# Designing a minibinder for a Bacteroides S24/S26 family peptidase

Target, an S24/S26 family peptidase from Bacteroides: MTNEIEQLSEQLYFSDIEKLVSAGHSVKIPIQGNSMYPFLIDGRDRVSIKEAGNISKGDIILIKTEEDQYILHRVYNIRHEKYILMGDRNLHIMEVCMKKNIIGKVYEIERNGKKINPYSFSEKIKATVWRTLRPVRRYLINLLSVINDDLKKEN

Starting binder: SHLMEIVEETRRGNRREVRRYAPDGSASVEMIVEPNDEGWLVRTFVYVHGEAVARREIQVPIN

Folding the sequences together gives this model.
């Protein structure tokens, strides 16, 4: 009952986002959850989303699955007309979608009042390196988590 | 879905509030639409048994 209402609320929220983007608006929303850690962090980052247009490997996109779940993940590969997605924190789990499932593409990140282009040269290099280091990703995540915790304690 | 039957709408200037209530009174959803420096801000608050369980936000910039 409580869980059902929260799920309905989430579906209405993303349905509104989908309607706004399909009508030609862009929307800015806070990041919720950590599936895109370390590139997008809950409580730190907001993302701006608009109609996707052309999609390339490394793009961050919002999709609606056939099971009516909303997922914001990175394009890992494109094969024919299938888009293979993975969260930056994930080690093995992938999502597959078609273009019809794509709601929009992230075009800007807001972090601490600053605007970041997720597809700038430096950001593309970081994302490509992260994707290439997938076999050791769990180790990198653990290391980053320890470093971030030490920085918080020093403040 | 027909989980939310009772709807209240209040408008004061450029601010709109829409509240939806579950028929048994166990839950409500409040949506507030208002302007800010970046455009339109849409905030949604979900209450279950009087307690806030979710807060969601969509900023719609003026192009």
């Amino acid at each position: 009952m409580t869980n059902e209402i929260e799920q309905l609320s989430e579906q209405l929220y993303f349905s509104d986002i989908e309607k706004l983007v399909s009508a030609g608006h862009s929307v800015k929303i806070p990041i919720q959850g950590n599936s895109m850690y370390p590139f997008l962090i809950d409580g730190r980052d907001r993302v701006s989303i608009k109609e996707a247009g052309n999609i390339s490997k490394g793009d961050i996109i919002l999709i609606k699955t056939e099971e009516d779940q909303y997922i914001l993940h990175r394009v890992y590969n494109i094969r024919h007309e299938k888009y293979i997605l993975m969260g930056d924190r994930n080690l093995h789990i992938m999502e597959v979608c078609m273009k019809k499932n794509i709601i929009g593409k992230v075009y800007e990140i807001e972090r601490n009042g600053k605007k970041i282009n997720p597809y700038s040269f430096s950001e593309k290099i970081k994302a490509t390196v992260w994707r290439t280091l997938r076999p050791v990703r769990r180790y990198l995540i653990n290391l980053l988590s320890v470093i971030n915790d030490d920085l918080k304690k020093e403040n | 879905s027909h989980l939310m039957e009772i709807v209240e709408e209040t408008r004061r200037g450029n601010r709109r509030e829409v509240r939806r209530y579950a028929p048994d009174g166990s839950a409500s959803v409040e949506m507030i639409v208002e302007p800010n420096d970046e455009g339109w801000l849409v905030r949604t608050f979900v209450y279950v048994h009087g307690e806030a369980v979710a807060r969601r936000e969509i900023q719609v910039p003026i192009n």

Every structure and every change in binding described here is computed, not measured.

## The binder's strands

What's the binding verdict on the binder mutations E30R and P61E? Favorable: binding is predicted to be stronger. P61, on binder strand 3, only grazes target S26 and V27. E61 forms a backbone hydrogen bond with target S26, adds hydrogen bonds to S26, S48 and Y107, and rests against K28. Proline has no backbone NH, so replacing it plausibly extends the pairing of binder and target strands. Binder position 30 makes no steady contact either way, though its effect is not isolated. Both mutations enter the working design.

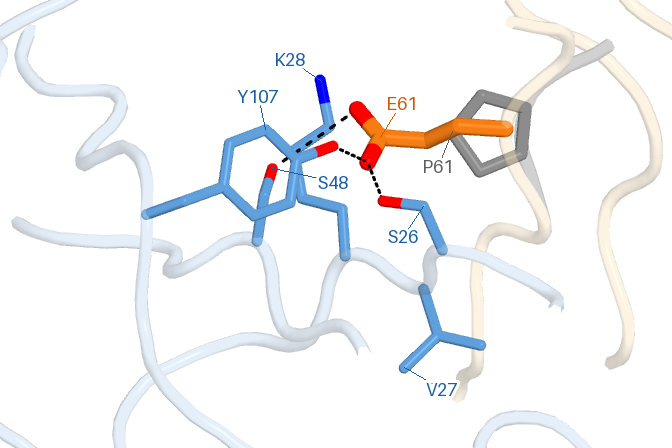
P61E is shown with the old side chain in gray, the new one in orange, and target S26, V27, K28, S48 and Y107 in blue. Throughout, dashed lines are the polar contacts of just the one model drawn; the text follows the consensus of the predictions, so the two can differ.

What outcome is expected from V46R and E51D, relative to the working design? Binding is likely impaired, and neither mutation is kept. V46, on binder strand 2, lightly brushes I5 and S9 of the target's N-terminal helix, while binder E51 has no steady partner. The variant cannot be placed reliably on the target, so its contacts are unknown. A long, charged arginine may be hard to accommodate beside that helix.

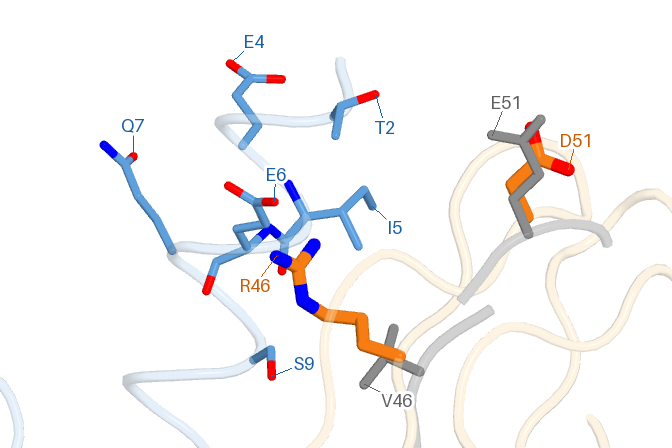
V46R and E51D are laid onto the working design's pose, near target T2, I5, E6 and S9.

Is the design with V53M, R56Y and I58W worth pursuing? Not for binding, which is predicted to stay about the same. Binder M53 reaches target I5, and W58 adds target D16 to the contacts I58 makes. Binder Y56 lies against target S9 and Y13 but gives up arginine's hydrogen bonds to S9 and Q32. Binder E57 also loses its backbone hydrogen bond to target Y13. Gains and losses may cancel, and the working design stays as it is.

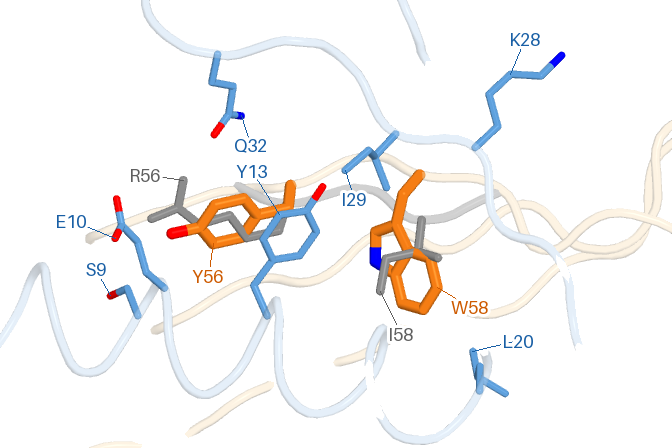
I58W and R56Y are shown with target S9, Y13, L20, I29 and Q32.

How is binding affected by E38N and V46R? Very negatively, in the prediction, so both are dropped. No dependable bound structure emerges. Binder E38 forms a salt bridge with target K28, which neutral asparagine cannot keep. That loss, added to an arginine near target I5 and S9, could explain why this design fares worse than the earlier one containing V46R.

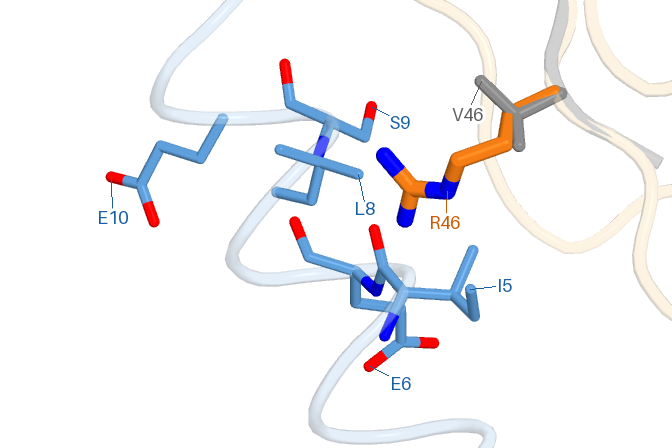
V46R is laid onto the working design's pose beside target I5, E6, L8, S9 and E10.

How would R56L, E57L and I58Q change the binder's engagement with the target? They are predicted to weaken it greatly, leaving its placement uncertain, and are not kept. Binder I58 sits in a hydrophobic patch formed by target Y13, I17, L20, V27 and I29, where a polar glutamine is probably costly to bury. Leucine also cannot reproduce the hydrogen bonds from binder R56 to target S9 and Q32. Any of the three mutations may contribute.

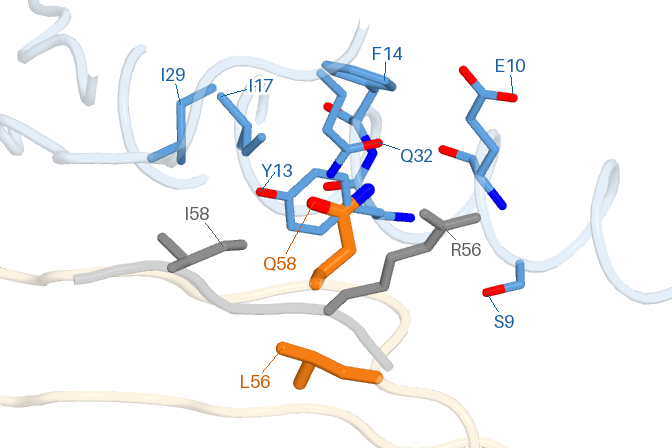
I58Q and R56L are laid onto the working design's pose, with target S9, Y13, I17, I29 and Q32.

Would Q59N and N63A make the binder better? Probably not; predicted binding is weaker, and both are set aside. Like glutamine, binder N59 pairs its backbone with target K28 and lies against that residue. Binder position 63 has no steady contact before or after, and E57 even gains contact with target P30. The contacts do not explain this result.

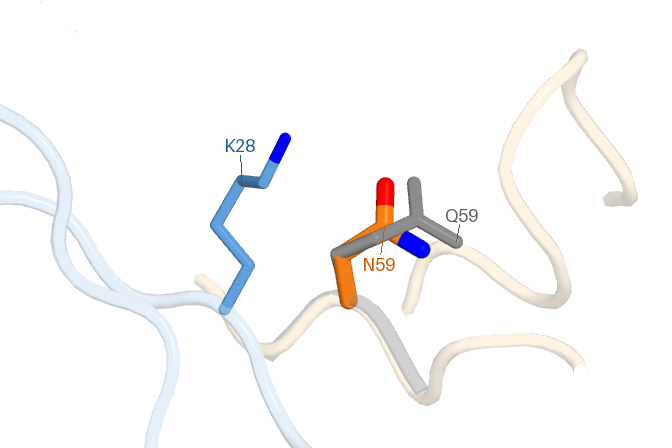
Q59N is shown beside target K28.

## Strand 3 and the surface around target Y13

What's the verdict on G13R and R56Y? Favorable, with stronger predicted binding. Binder R56 hydrogen-bonds to target S9 and Q32, whereas Y56 settles against target L12 and Y13 and hydrogen-bonds to D16. A ring tipped with a hydroxyl plausibly suits this partly oily, partly polar surface. Salt bridges also appear from binder E38 to target R46 and from binder E61 to target K28. Binder R13 has no steady contact, but replacing glycine may stabilize helix 1, so either mutation could matter. Both are carried forward.

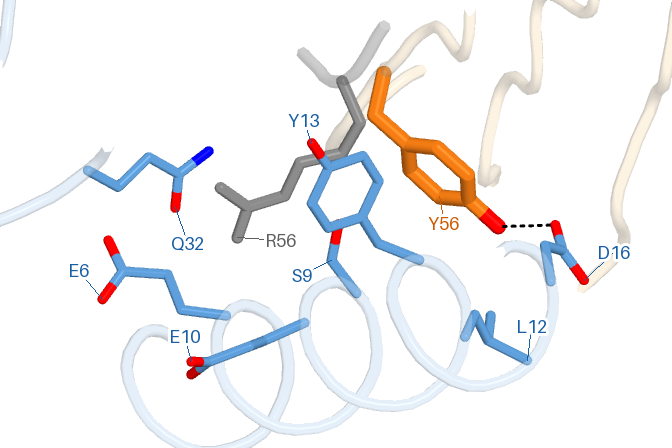
R56Y is shown with target S9, L12, Y13, D16 and Q32.

What should we expect from T10I and Y56R, compared with the working design? Binding is likely impaired, so neither is adopted. Binder R56 regains its hydrogen bonds to target S9 and Q32, at the cost of tyrosine's contacts with L12 and D16. The binder shifts, and its E38 loses the salt bridge to target R46. Binder position 10 has no steady partner in either form, which suggests, without proving, that tyrosine suits position 56 better in this setting.

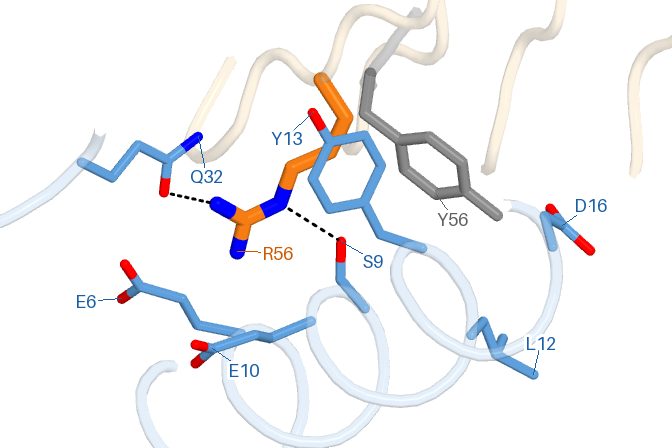
Y56R is shown with target S9, L12, Y13, D16 and Q32.

Is the combination of I58Y, Q59W and E61N worth pursuing? No, it is predicted to bind worse, and the working design stands. Binder Y58 touches the same target residues as I58, and W59 adds contact with target R46. Binder N61 keeps the backbone pairing with target S26 and gains a hydrogen bond to H25, but loses those to S48 and Y107 and the K28 salt bridge. The pose moves, taking binder Y56 away from target L12 and D16. The larger rings may be displacing the strand.

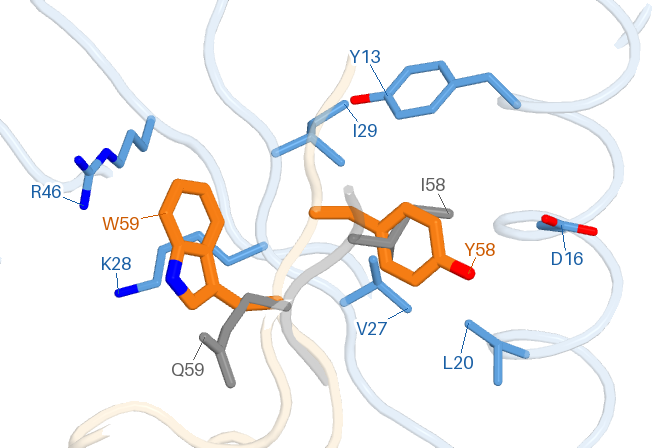
I58Y and Q59W are shown with target Y13, D16, L20, V27, K28 and R46.

## Along the target's N-terminal helix

How is binding affected by T10I, Y21F and A54V? Positively, according to the prediction, and all three join the working design. Binder A54 hardly reaches target S9, while the larger V54 fits against it; valine also tends to favor strands. Binder positions 10 and 21, on helix 1, make no steady target contact before or after. Since binder V48 and V53 lose contact with target I5, the contacts explain the gain only in part.

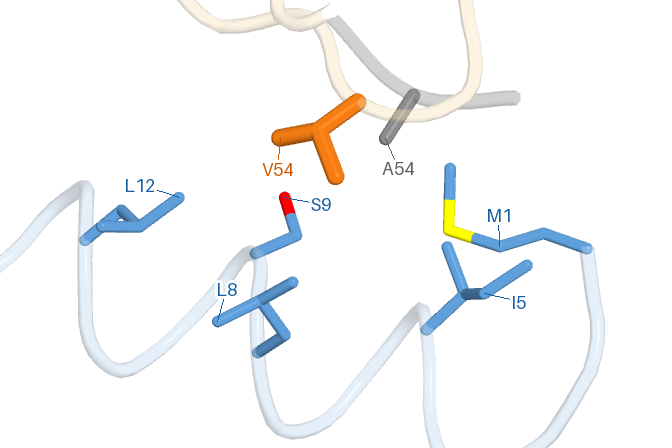
A54V is shown with target I5, L8, S9 and L12.

How would R15E, T44R and Y47F change engagement with the target? They are predicted to strengthen it, and all are kept. Binder T44 only skims target D16, whereas the long R44 hydrogen-bonds to target S9, including its backbone. The pose shifts and binder helix 1 gains contacts: L3 meets target H25, and I6 meets target K19 and A23. This broader interface may account for the gain. Binder positions 15 and 47 have no steady contacts, though they could influence the shift.

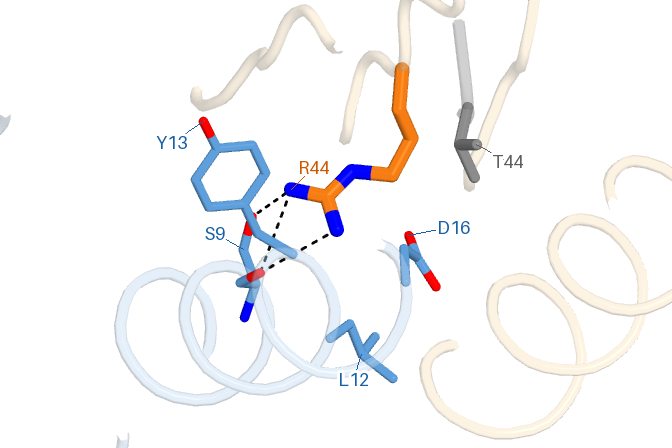
T44R is shown with target S9, L12, Y13 and D16.

## Helix 1 and the strand edge

Would V18L, E57I and E61A make the binder better? Probably not; predicted binding is far weaker, and none is kept. Binder A61 preserves the backbone pairing with target S26 but loses glutamate's other hydrogen bonds and its hold on K28, offering little surface in exchange. Binder L18 only grazes target I5 and L8. Binder I57 gains a backbone hydrogen bond to target Y13, while V60 loses contact with target L20. Trimming position 61 is a plausible cause, although the other mutations may share in the loss.

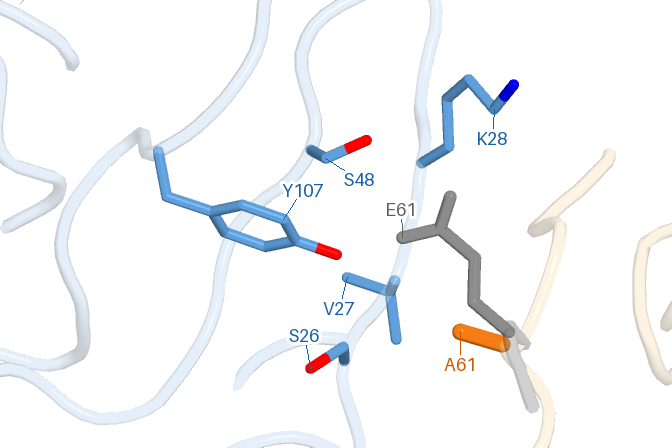
E61A is shown with target S26, V27, K28, S48 and Y107.

What's the binding verdict on E9D, F21T and R44Y? Indifferent: no real change is predicted, so the working design is retained. The shorter binder D9 loses the salt bridge to target K19. Binder F21 now covers target M1, E4, I5 and L8, and T21 keeps all but M1. Binder Y44 hydrogen-bonds to target D16 instead of S9. New contacts, including binder A22 with target M1 and binder A27 with target I5, may offset the losses.

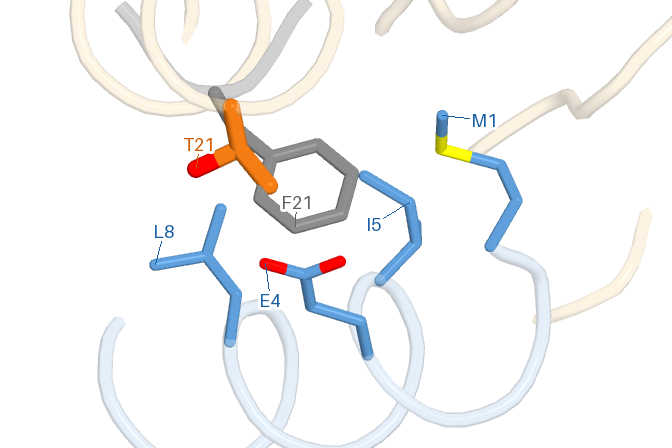
F21T is shown with target M1, E4, I5 and L8.

What outcome is expected from V46R, E57N and I58V? Binding is likely much impaired, and all three are discarded. The smaller binder V58 still touches target Y13, I17 and V27 but no longer reaches L20 or I29, probably leaving the hydrophobic patch underfilled. Binder N57 has only a glancing contact with target Y13. Binder R46 does find partners here, a salt bridge to target E6 and a hydrogen bond to S9, while binder V54 loses contact with S9. Added polar contacts alone do not ensure a better design.

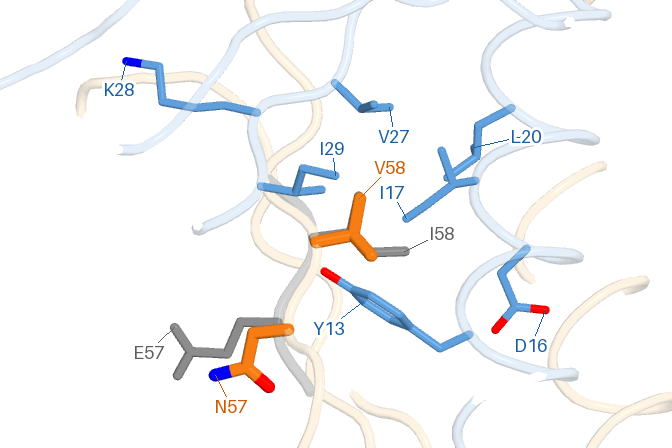
I58V and E57N are shown with target Y13, I17, L20, V27 and I29.

Is the design with H2N, Y56R and E61L worth pursuing? Yes, it is predicted to bind better, and it becomes the working design. Binder L61 keeps the backbone pairing with target S26 and lies across S26, V27 and K28, so nonpolar contact may substitute for glutamate's polar bonds. Binder R56 trades tyrosine's bond to target D16 for a salt bridge with E10 and a hydrogen bond to Q32. Binder E57 regains its backbone bond to target Y13, while binder N2 has no steady contact. Y56R earlier accompanied a loss, so its value may depend on the pose, or its companions may outweigh it.

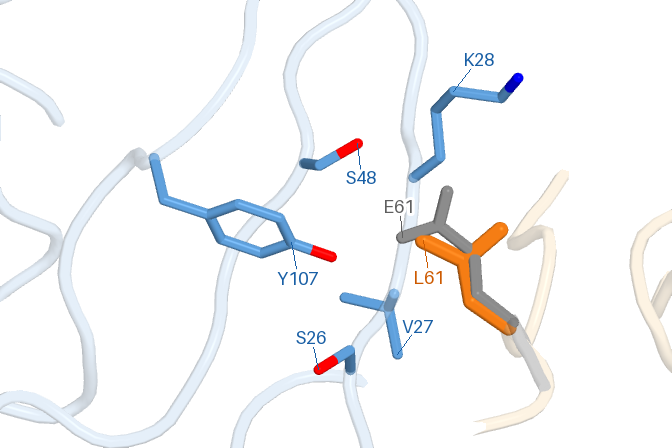
E61L is shown with target S26, V27, K28, S48 and Y107.

How is binding affected by F21N and R56I? Negatively, as modelled, and neither is kept. Binder N21 touches only target L8, surrendering the ring's contacts with M1, E4 and I5. Binder I56 stays against target Y13 but cannot form arginine's bonds to E10 and Q32. Both losses plausibly matter, and a new salt bridge from binder R44 to target D16 apparently does not repay them.

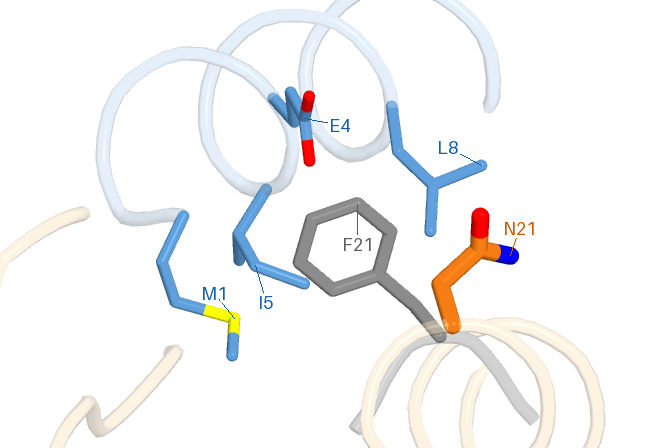
F21N is shown with target M1, E4, I5 and L8.

How would L3A and E17A change the binder's engagement? They are predicted to leave it about the same, so the working design is unchanged. Binder A3 still touches target H25, binder A17 still touches target L12, and binder R13 gains a salt bridge with target D16. The longer side chains at these two helix positions appear dispensable.

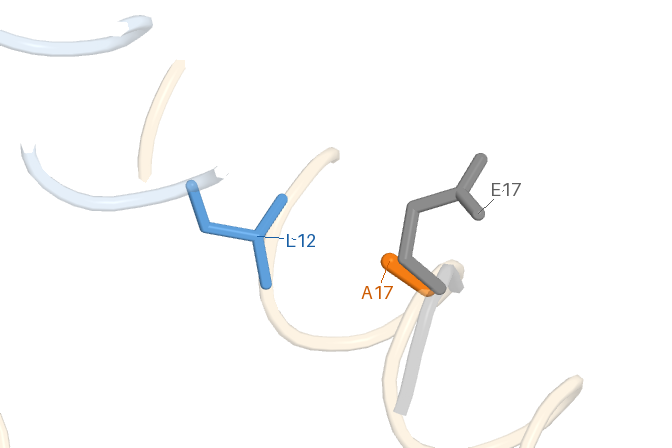
E17A is shown beside target L12.

## The whole interface

The best design overall is the one reached with H2N, Y56R and E61L. It is predicted to bind far better than the start, with a confidently modelled interface. It carries H2N, T10I, G13R, R15E, Y21F, E30R, T44R, Y47F, A54V and P61L, and position 56 is back to its original arginine.

Final binder: SNLMEIVEEIRRRNEREVRRFAPDGSASVRMIVEPNDEGWLVRRFVFVHGEAVVRREIQVLIN

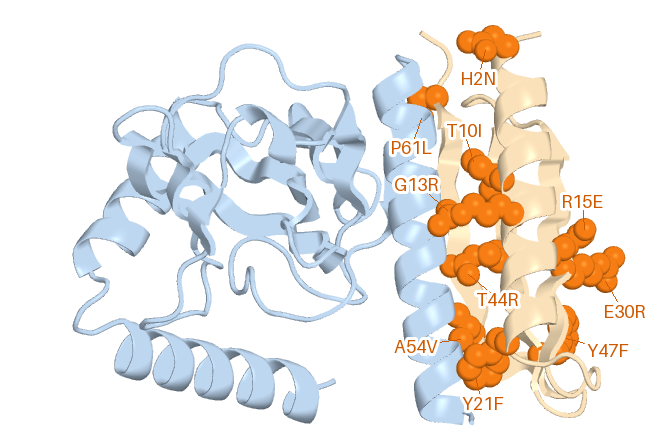
The final complex is shown with the target in pale blue, the binder in pale orange, and side chains that differ from the start as orange spheres.

Because mutations come in groups, the preferences at single positions are inferences. The predictions favor a binder strand whose backbone pairs with target K28 and S26 through positions 59 and 61. Position 58 suits a hydrophobic side chain large enough to span target Y13, I17, L20, V27 and I29, as isoleucine does; aromatic rings show no advantage. Position 61 suits leucine for packing or glutamate for polar bonds. Position 56 suits arginine or tyrosine, depending on context, since both can lie against target Y13 while hydrogen-bonding nearby. Acidic binder residues E38 and E57 complement target K28 and R46.

The predictions also favor broad coverage of the target's N-terminal helix, with binder R44 and V54 at target S9, binder V46 and F21 at target I5, and binder I6 and I10 at target L20. They disfavor designs with arginine at binder position 46, a smaller or polar residue at 58, leucine or isoleucine at 56, or alanine or asparagine at 61, as well as those that remove the acid at 38 or 57.